The target is a zinc/iron-chelating domain-containing protein.

Target sequence: MVYLHRVTSMNTATKGQEPDSAPWYTDGLRFGCTASGRCCSNHGEHAYVYLMEAEVRALAEALGMDEGEFRRTHTREEEGWTLLEPQGTHCVFLGETGQCGVYEARPIQCRTWPFWRENLTSPEAFEALVGSICAGAGCGRLYSAEQVLHIADSTEAWYEGELDEFPASAQVGTAPEHFPPRVAPREE

Starting minibinder: MPIREALELLLARAEQAKSRKLSTYYFRRQFYLLFGFLESNPDEISEEEFEALLRRLEEEREEVRRRQ

Computed backbone of the complex, before any changes:
């Protein structure tokens, strides 16, 4: 494997598990938004929210904006992608209490965090990439291994253009009591 | 480094991507992952190791784009 050969000089101790057995998250994973704003932060030079056309339309509708006006005001085109323009190092829709101002119309990228395949390669990777950033990791709603995989697989299929619609079942924080206007995440 | 397998996964996705647009998406996920890891785990990687990783990611990006 070309990538593995090129990067195997890294002195990391962790190797991912092959998926031909039960995943390391067989008992599921807990996650809940603590309104920290970390997933909506650090946008800019190396991180952007990527928008497919359906997401642009959904955001414009949620904001009561014409789609052309939304694109001009809030997006940039780069290398074939529509990117949500950050405000400094933060998402323009990050509220003062760490809430997403467009929660019901969240782009797929935002609806599926933290259950992306790259975050799930090992328990060490999940801790390093999610746990160190989000205080909600290990807390909140339990997502079964089947649900975690469904979210991860749906996310990849979406960006590869394999889905006409993104399945509503493949979301983090879909229960009404977890909407951002509530200040308290799920009780521990 | 606990992110090595994650980087390998994203590179494989970039190499298998059906278009330059999609491979760009996976390379940007690799950059996000690497910089986010350093920000949260500054003692896990030396400056020299970080620069070497960054150079390799840029080289891999250019190689994949030449094939596309």
């Amino acid at each position: 494997m070309v990538y593995l050969h090129r990067v195997t000089s890294m002195n990391t101790a962790t190797k991912g598990q092959e998926p031909d057995s039960a995943p390391w998250y067989t008992d599921g994973l807990r996650f809940g938004c603590t309104a920290s704003g970390r997933c909506c932060s650090n946008h800019g030079e190396h991180a952007y929210v990527y928008l497919m056309e359906a997401e642009v339309r959904a955001l414009a509708e949620a904001l009561g904006m014409d789609e052309g006006e939304f694109r001009r005001t809030h997006t940039r085109e780069e290398e074939g992608w529509t990117l949500l323009e950050p405000q400094g190092t933060h998402c323009v829709f990050l509220g003062e209490t760490g809430q997403c101002g467009v929660y019901e119309a969240r782009p797929i990228q935002c609806r599926t965090w933290p259950f992306w395949r790259e975050n799930l390669t090992s328990p060490e990777a999940f801790e390093a990439l999610v746990g160190s950033i989000c205080a909600g990791a290990g807390c909140g709603r339990l997502y079964s291994a089947e649900q975690v995989l469904h979210i991860a697989d749906s996310t990849e299929a979406w960006y590869e253009g394999e889905l006409d619609e993104f399945p509503a079942s493949a979301q983090v924080g879909t229960a009404p009591e977890h909407f951002p206007p509530r200040v308290a995440p799920r009780e521990e | 480094m606990p992110i090595r397998e994650a980087l390998e996964l994203l590179l494989a996705r970039a190499e298998q991507a059906k278009s330059r647009k999609l491979s760009t998406y996976y390379f940007r996920r690799q950059f996000y992952l690497l910089f986010g890891f350093l920000e949260s785990n500054p003692d896990e990687i030396s400056e020299e190791e970080f620069e070497a990783l960054l150079r390799r990611l840029e080289e891999e990006r250019e190689e994949v784009r030449r094939r596309q």

Every structure here, and every rise, fall or standstill in binding, is computed rather than measured.

## Candidate 1

The starting design, the first template, receives L9Y+F35R+S40N. Binder L9 rests against target R117 and F35 against target H46, while S40 grazes target A128, S132 and I133. Introduced into the template, these changes produce a predicted gain in binding.

The pose shifts. Y9 lies against target R117, E118 and T121 and hydrogen-bonds to E156, N40 meets target I133, and R35 only brushes target N42. Tyrosine's broad ring and hydroxyl plausibly suit this charged patch, though its share of the gain is not isolated. This becomes the template.

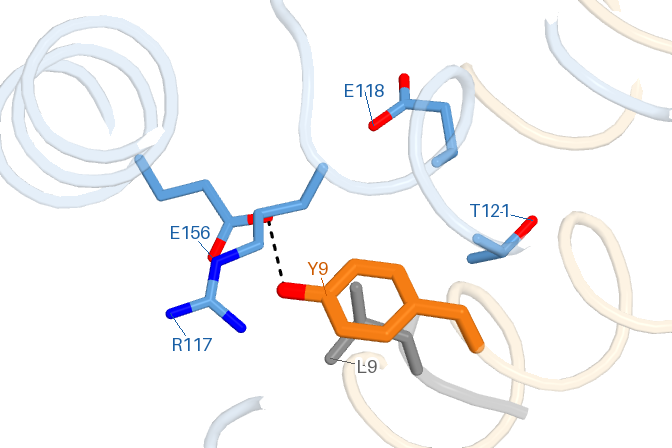
L9Y beside target R117, E118, T121 and E156, with the old side chain gray, the new one orange and target residues blue. Throughout, dashed lines are the polar contacts of just the one model drawn; only those that persist from model to model count as bonds in the text.

## Candidate 2

In R4H+E8Q+R13L, all on helix 1, R4 has no steady partner, E8 touches target L4, and R13 forms salt bridges with target E156 and E160. In the model, the set seems strongly unfavorable to binding.

No reliable pose emerges. Leucine cannot pair with the glutamates, making R13L a likely contributor. The template stands.

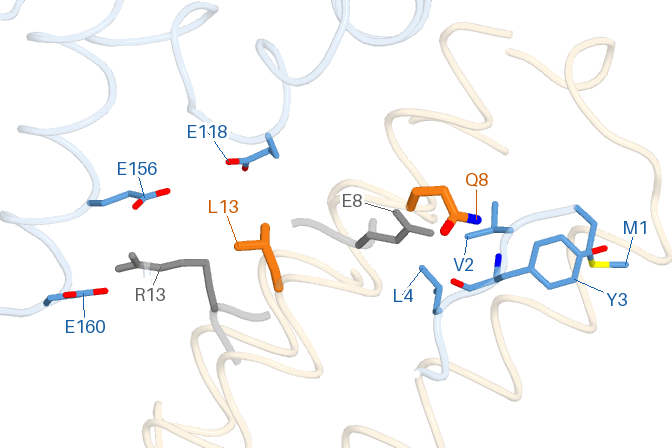
R13L and E8Q laid onto the earlier pose, near target L4, E118, E156 and E160.

## Candidate 3

L11T+L33Y+R61H replaces L33, which sits against target E118 and L129, and two residues without lasting target contact. The predicted binding outlook is negative.

Y33 adds contact with target W116 and hydrogen bonds to E118 and N119, T11 skims target V7, and H61 stays free. However, the pose moves, and binder R28 leaves target Y50. The larger ring may displace helix 2, offsetting its new bonds. The changes are dropped.

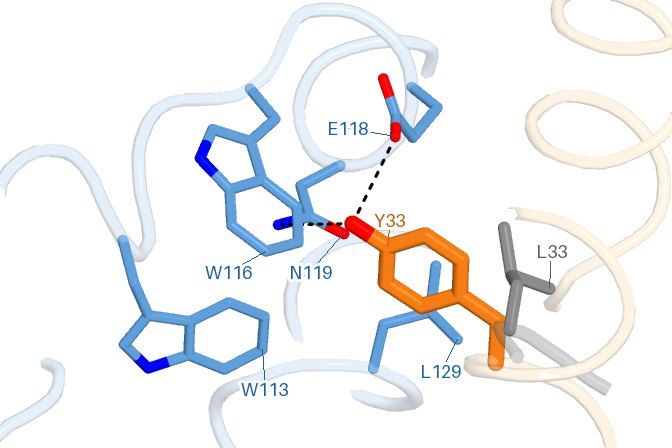
L33Y among target W113, W116, E118, N119 and L129.

## Candidate 4

F31Q+G36N alters helix 2, where F31 grazes target H46 and G36 has no regular partner. The computed outcome is a gain in binding.

In a shifted pose, Q31 settles against target H46, binder R28 hydrogen-bonds to that histidine, and N36 hydrogen-bonds to the backbone of target L129. Asparagine offers an amide side chain where glycine has none, which may help. Both changes enter the template.

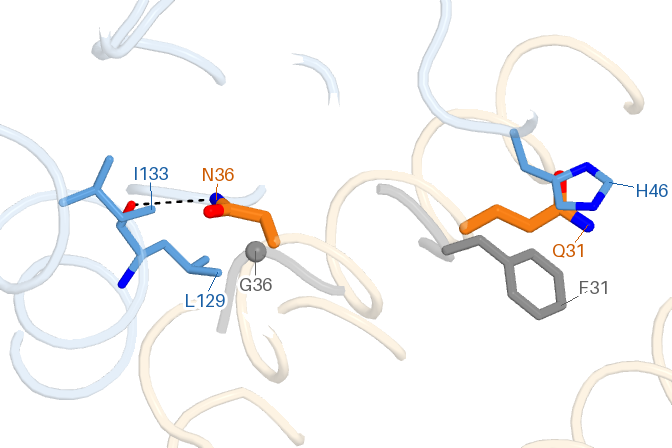
G36N and F31Q with target H46, L129 and I133.

## Candidate 5

Next is E5Y+Y26D+L53M. E5 brushes target T121 and S122, Y26 hydrogen-bonds to target E160, and L53 has no stable target contact. Together the changes produce a large predicted loss in binding.

The model finds no dependable pose. Aspartate at 26 would put a negative charge beside target E160, a plausible cause, although the other changes may contribute. The template is kept.

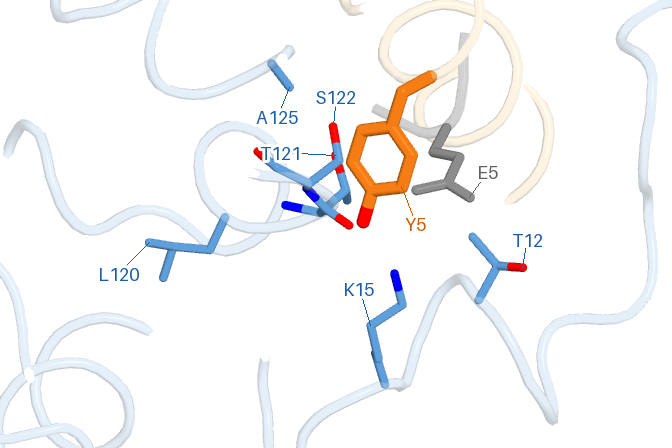
E5Y laid onto the earlier pose, near target L120, T121, S122 and A125.

## Candidate 6

E8K+E60N replaces E8, which skims target R6, and E60, which touches target V2. The pair appears inconsequential for predicted binding.

Neither new residue holds a target contact, suggesting that these links to the target's N-terminus matter little. Neither is adopted.

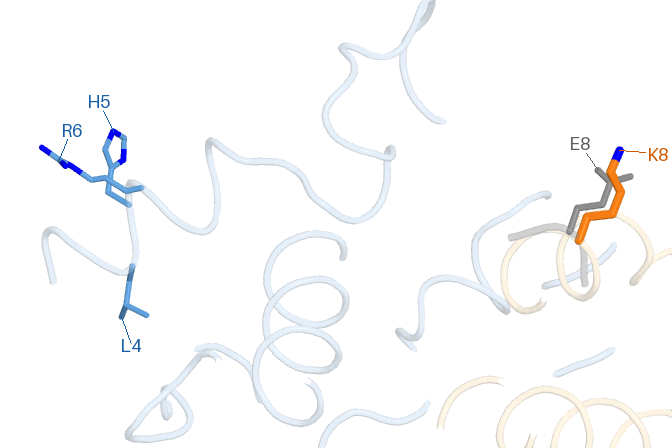
E8K near target L4, H5 and R6.

## Candidate 7

In Y26A+R28L+E60A, Y26 hydrogen-bonds to target E160 and E60 touches target V2. R28 lies on target Y50, hydrogen-bonds to H46 and pairs with E78. The modelled outlook for binding is strongly negative.

No trustworthy pose results. Since position 60 tolerated asparagine, the likelier cause is stripping the polar groups from 26 and 28, which face target glutamates. The template stays.

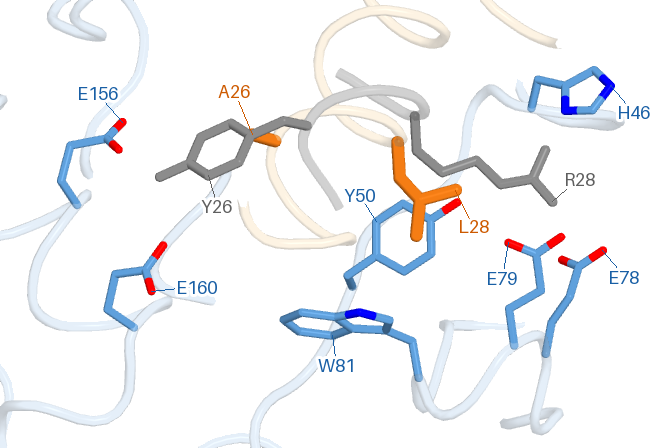
R28L and Y26A with target H46, Y50, E78 and E160.

## Candidate 8

R4H+N41F changes the unpartnered R4 and the loop residue N41, which hydrogen-bonds to the backbone of target A128. The predicted outcome is a loss of binding.

F41 leans on target A128 and S132 but cannot make that bond, and H4 remains free. Binder Y32 also loses contact with target W116. Nonpolar contact may be a poor substitute for the backbone bond. The pair is discarded.

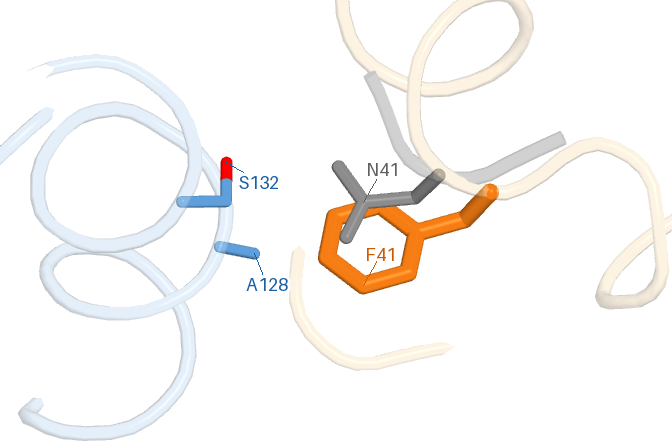
N41F beside target A128 and S132.

## Candidate 9

In E5R+R29K, E5 lightly touches target T121 and S122, and R29 forms a salt bridge with target E118. Placed in the template, the pair produces no net change in computed binding.

K29 preserves the bridge and R5 just reaches target T121. Position 29 seems to accept either long, positive side chain. The template is unchanged.

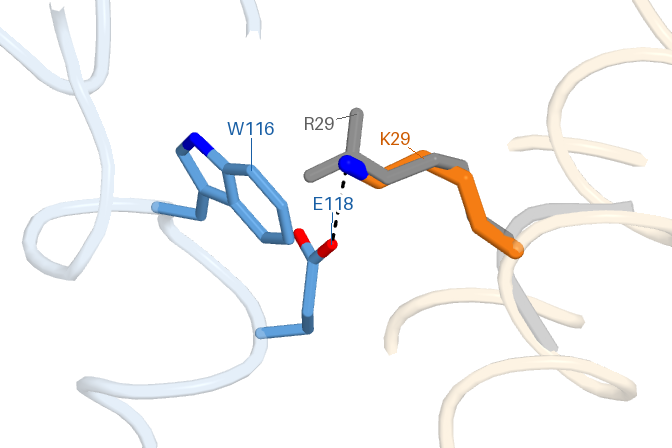
R29K with target W116 and E118.

## Candidate 10

E8Q+V64A alters E8, which grazes target R6, and V64, in helix 3 with no steady target contact. The model suggests this is unfavorable to binding.

Neither replacement engages the target. Binder R28 loses its bond to target H46, and R65 its bridge to target E79. Alanine might loosen the binder's own packing, but the contacts give no clear explanation. Both changes are set aside.

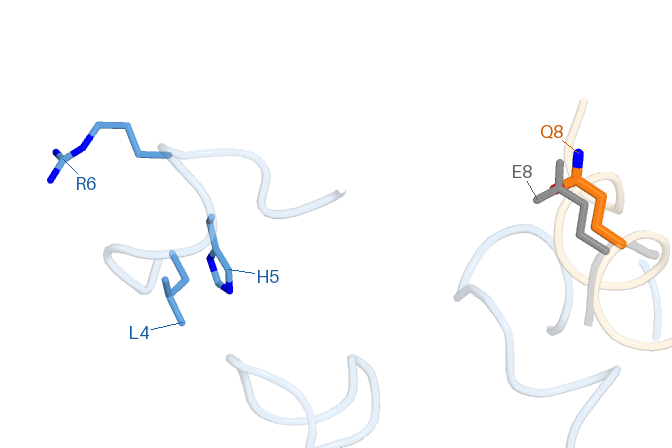
E8Q near target L4, H5 and R6.

## Candidate 11

E5N+E60Y revisits E5, at the edge of target T121 and S122, and E60, against target V2. The predicted effect on binding is likely neutral.

The pose shifts, with N5 skimming the same residues and Y60 resting on target M1. Both positions look peripheral and fairly permissive. The template remains.

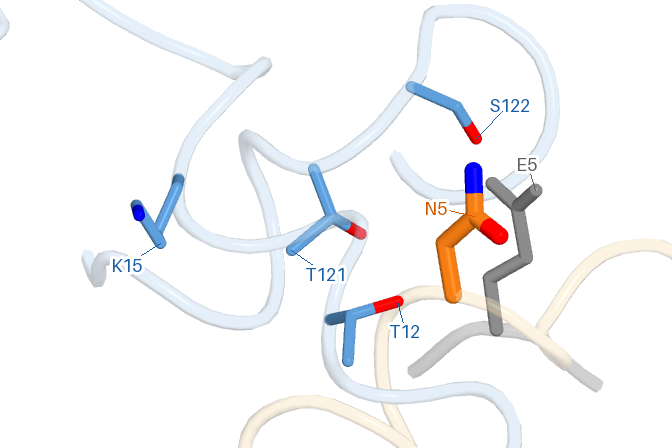
E5N near target T12, K15, T121 and S122.

## Candidate 12

L38K+R61K changes residues in helices 2 and 3, neither in sustained contact with the target. The outcome is a predicted gain in binding.

Neither lysine engages the target. Binder R35 now hydrogen-bonds to target H46 in place of R28, which adds contact with target Y48. R65 loses its bridge to target E79, as in candidate 10, so that bridge looks dispensable. The benefit is presumably indirect, and its cause is unclear. This becomes the template.

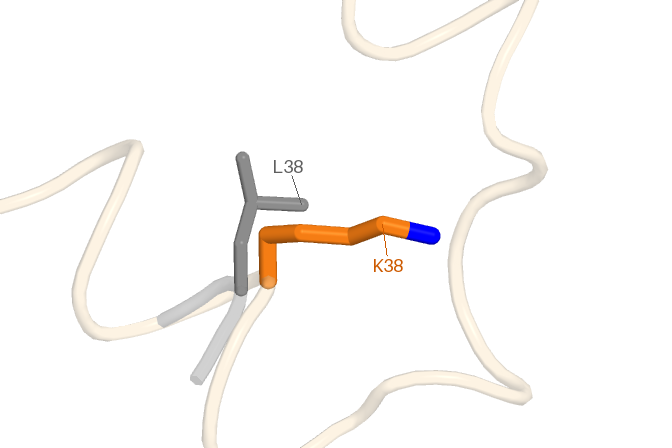
L38K, with no target residue close enough to draw.

## Candidate 13

In I3L+R13Q, I3 rests on target L129 and R13 pairs with target E156 and E160. Introduced into the template, these changes produce a modelled loss in binding.

L3 keeps its contact, but neutral Q13 scarcely reaches the glutamates. Together with candidate 2, this suggests that position 13 needs positive charge. Neither change is retained.

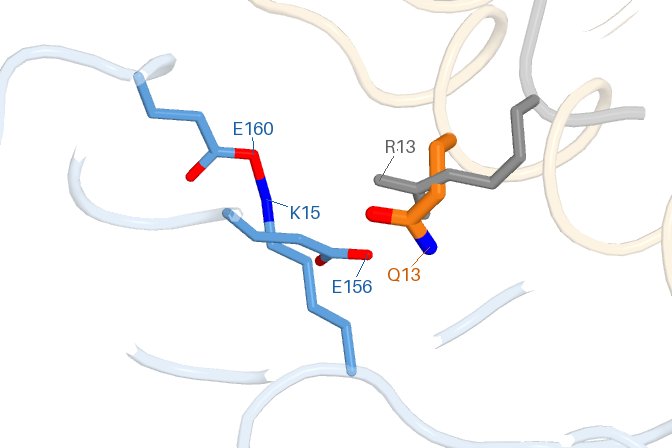
R13Q with target K15, E156 and E160.

## Candidate 14

P2A+Y25I+R29V alters P2, against target E124 and A128, and Y25, among target Y50, W81 and Y159. R29 lies on target W116 and pairs with E118. The set seems highly unfavorable to predicted binding.

No credible pose is found. Isoleucine probably underfills the aromatic cluster, and valine cannot keep the salt bridge that lysine preserved, though the effects cannot be separated. The template holds.

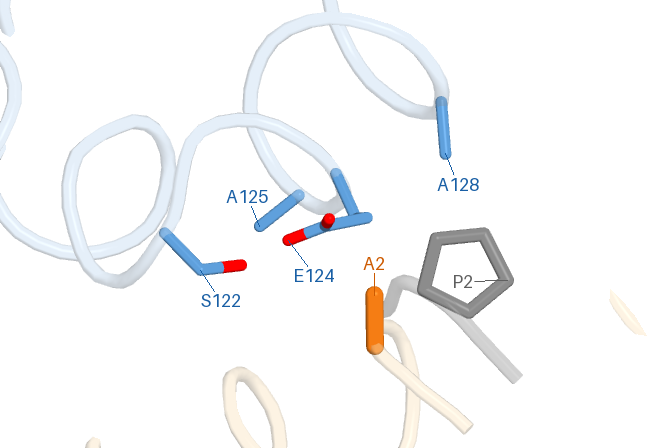
P2A beside target S122, E124, A125 and A128.

## Candidate 15

In I3T+R20L+N41D, I3 touches target L129, R20 forms a salt bridge with target E79, and N41 hydrogen-bonds to the backbone of target A128. The computed binding outlook is sharply negative.

The pose shifts. T3 still meets target L129, but L20 and D41 disengage. Leucine has no charge, and aspartate cannot donate a hydrogen bond to a backbone carbonyl, so both plausibly contribute. The set is dropped.

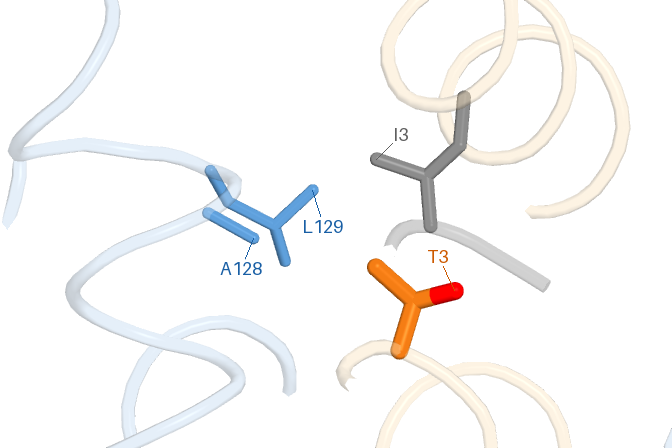
I3T next to target A128 and L129.

## Candidate 16

L22A+Q31F shortens L22, which touches target E160, and restores phenylalanine in place of Q31, now only brushing target H46. The predicted outcome is no real change in binding.

A22 still meets target E160, and F31 rests on target H46. Binder Y26 gains packing against target E156 and E160, while R20 loses its bridge to target E79. Neither L22 nor Q31 appears essential. The template is kept.

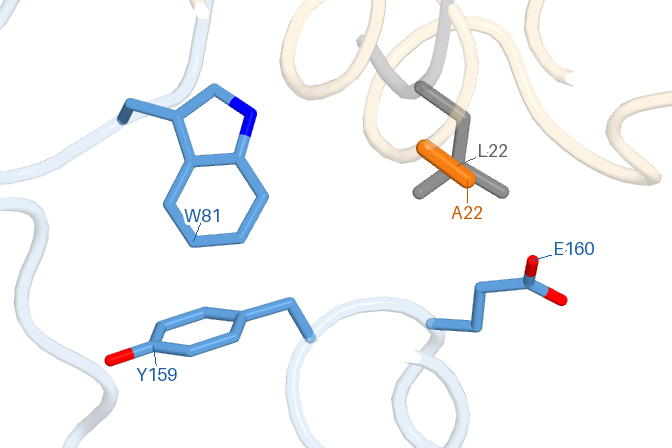
L22A near target W81, Y159 and E160.

## The resulting design

The overall best is candidate 12, carrying L9Y+F31Q+F35R+G36N+L38K+S40N+R61K. It has a confidently modelled interface and is predicted to bind far better than the start.

Final sequence: MPIREALEYLLARAEQAKSRKLSTYYFRRQQYLLRNFKENNPDEISEEEFEALLRRLEEEKEEVRRRQ

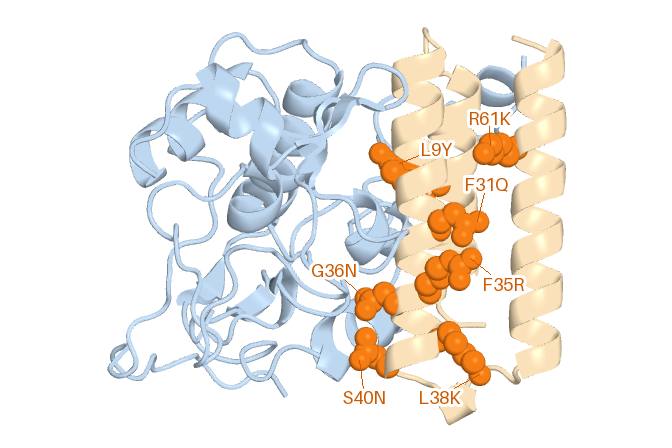
The final complex, with the target pale blue, the binder pale orange and side chains that differ from the start as orange spheres.

## What the target wants

Changes were always combined, so single-position preferences are inferences. The predictions favor positive side chains facing the target's glutamates: binder R13 at E156 and E160, R28 at E78, and arginine or lysine at 29 against E118. The bridge from R20 to target E79 is less certain, having vanished once without net cost.

They also favor tyrosines: Y25 in the cluster of target Y50, W81 and Y159, and Y9 and Y26 hydrogen-bonding to target E156 and E160 respectively. Binder I3 and L33 supply aliphatic contact with target L129, R35 engages target H46, and the N41 amide bonds to the backbone of target A128.

Binder positions 5, 8, 22, 31 and 60 accept some variation. The predictions argue against neutralizing 13, 28 or 29, removing the rings at 25 or 26, placing an acid near target E160, enlarging 33 to tyrosine, or giving up the amide at 41.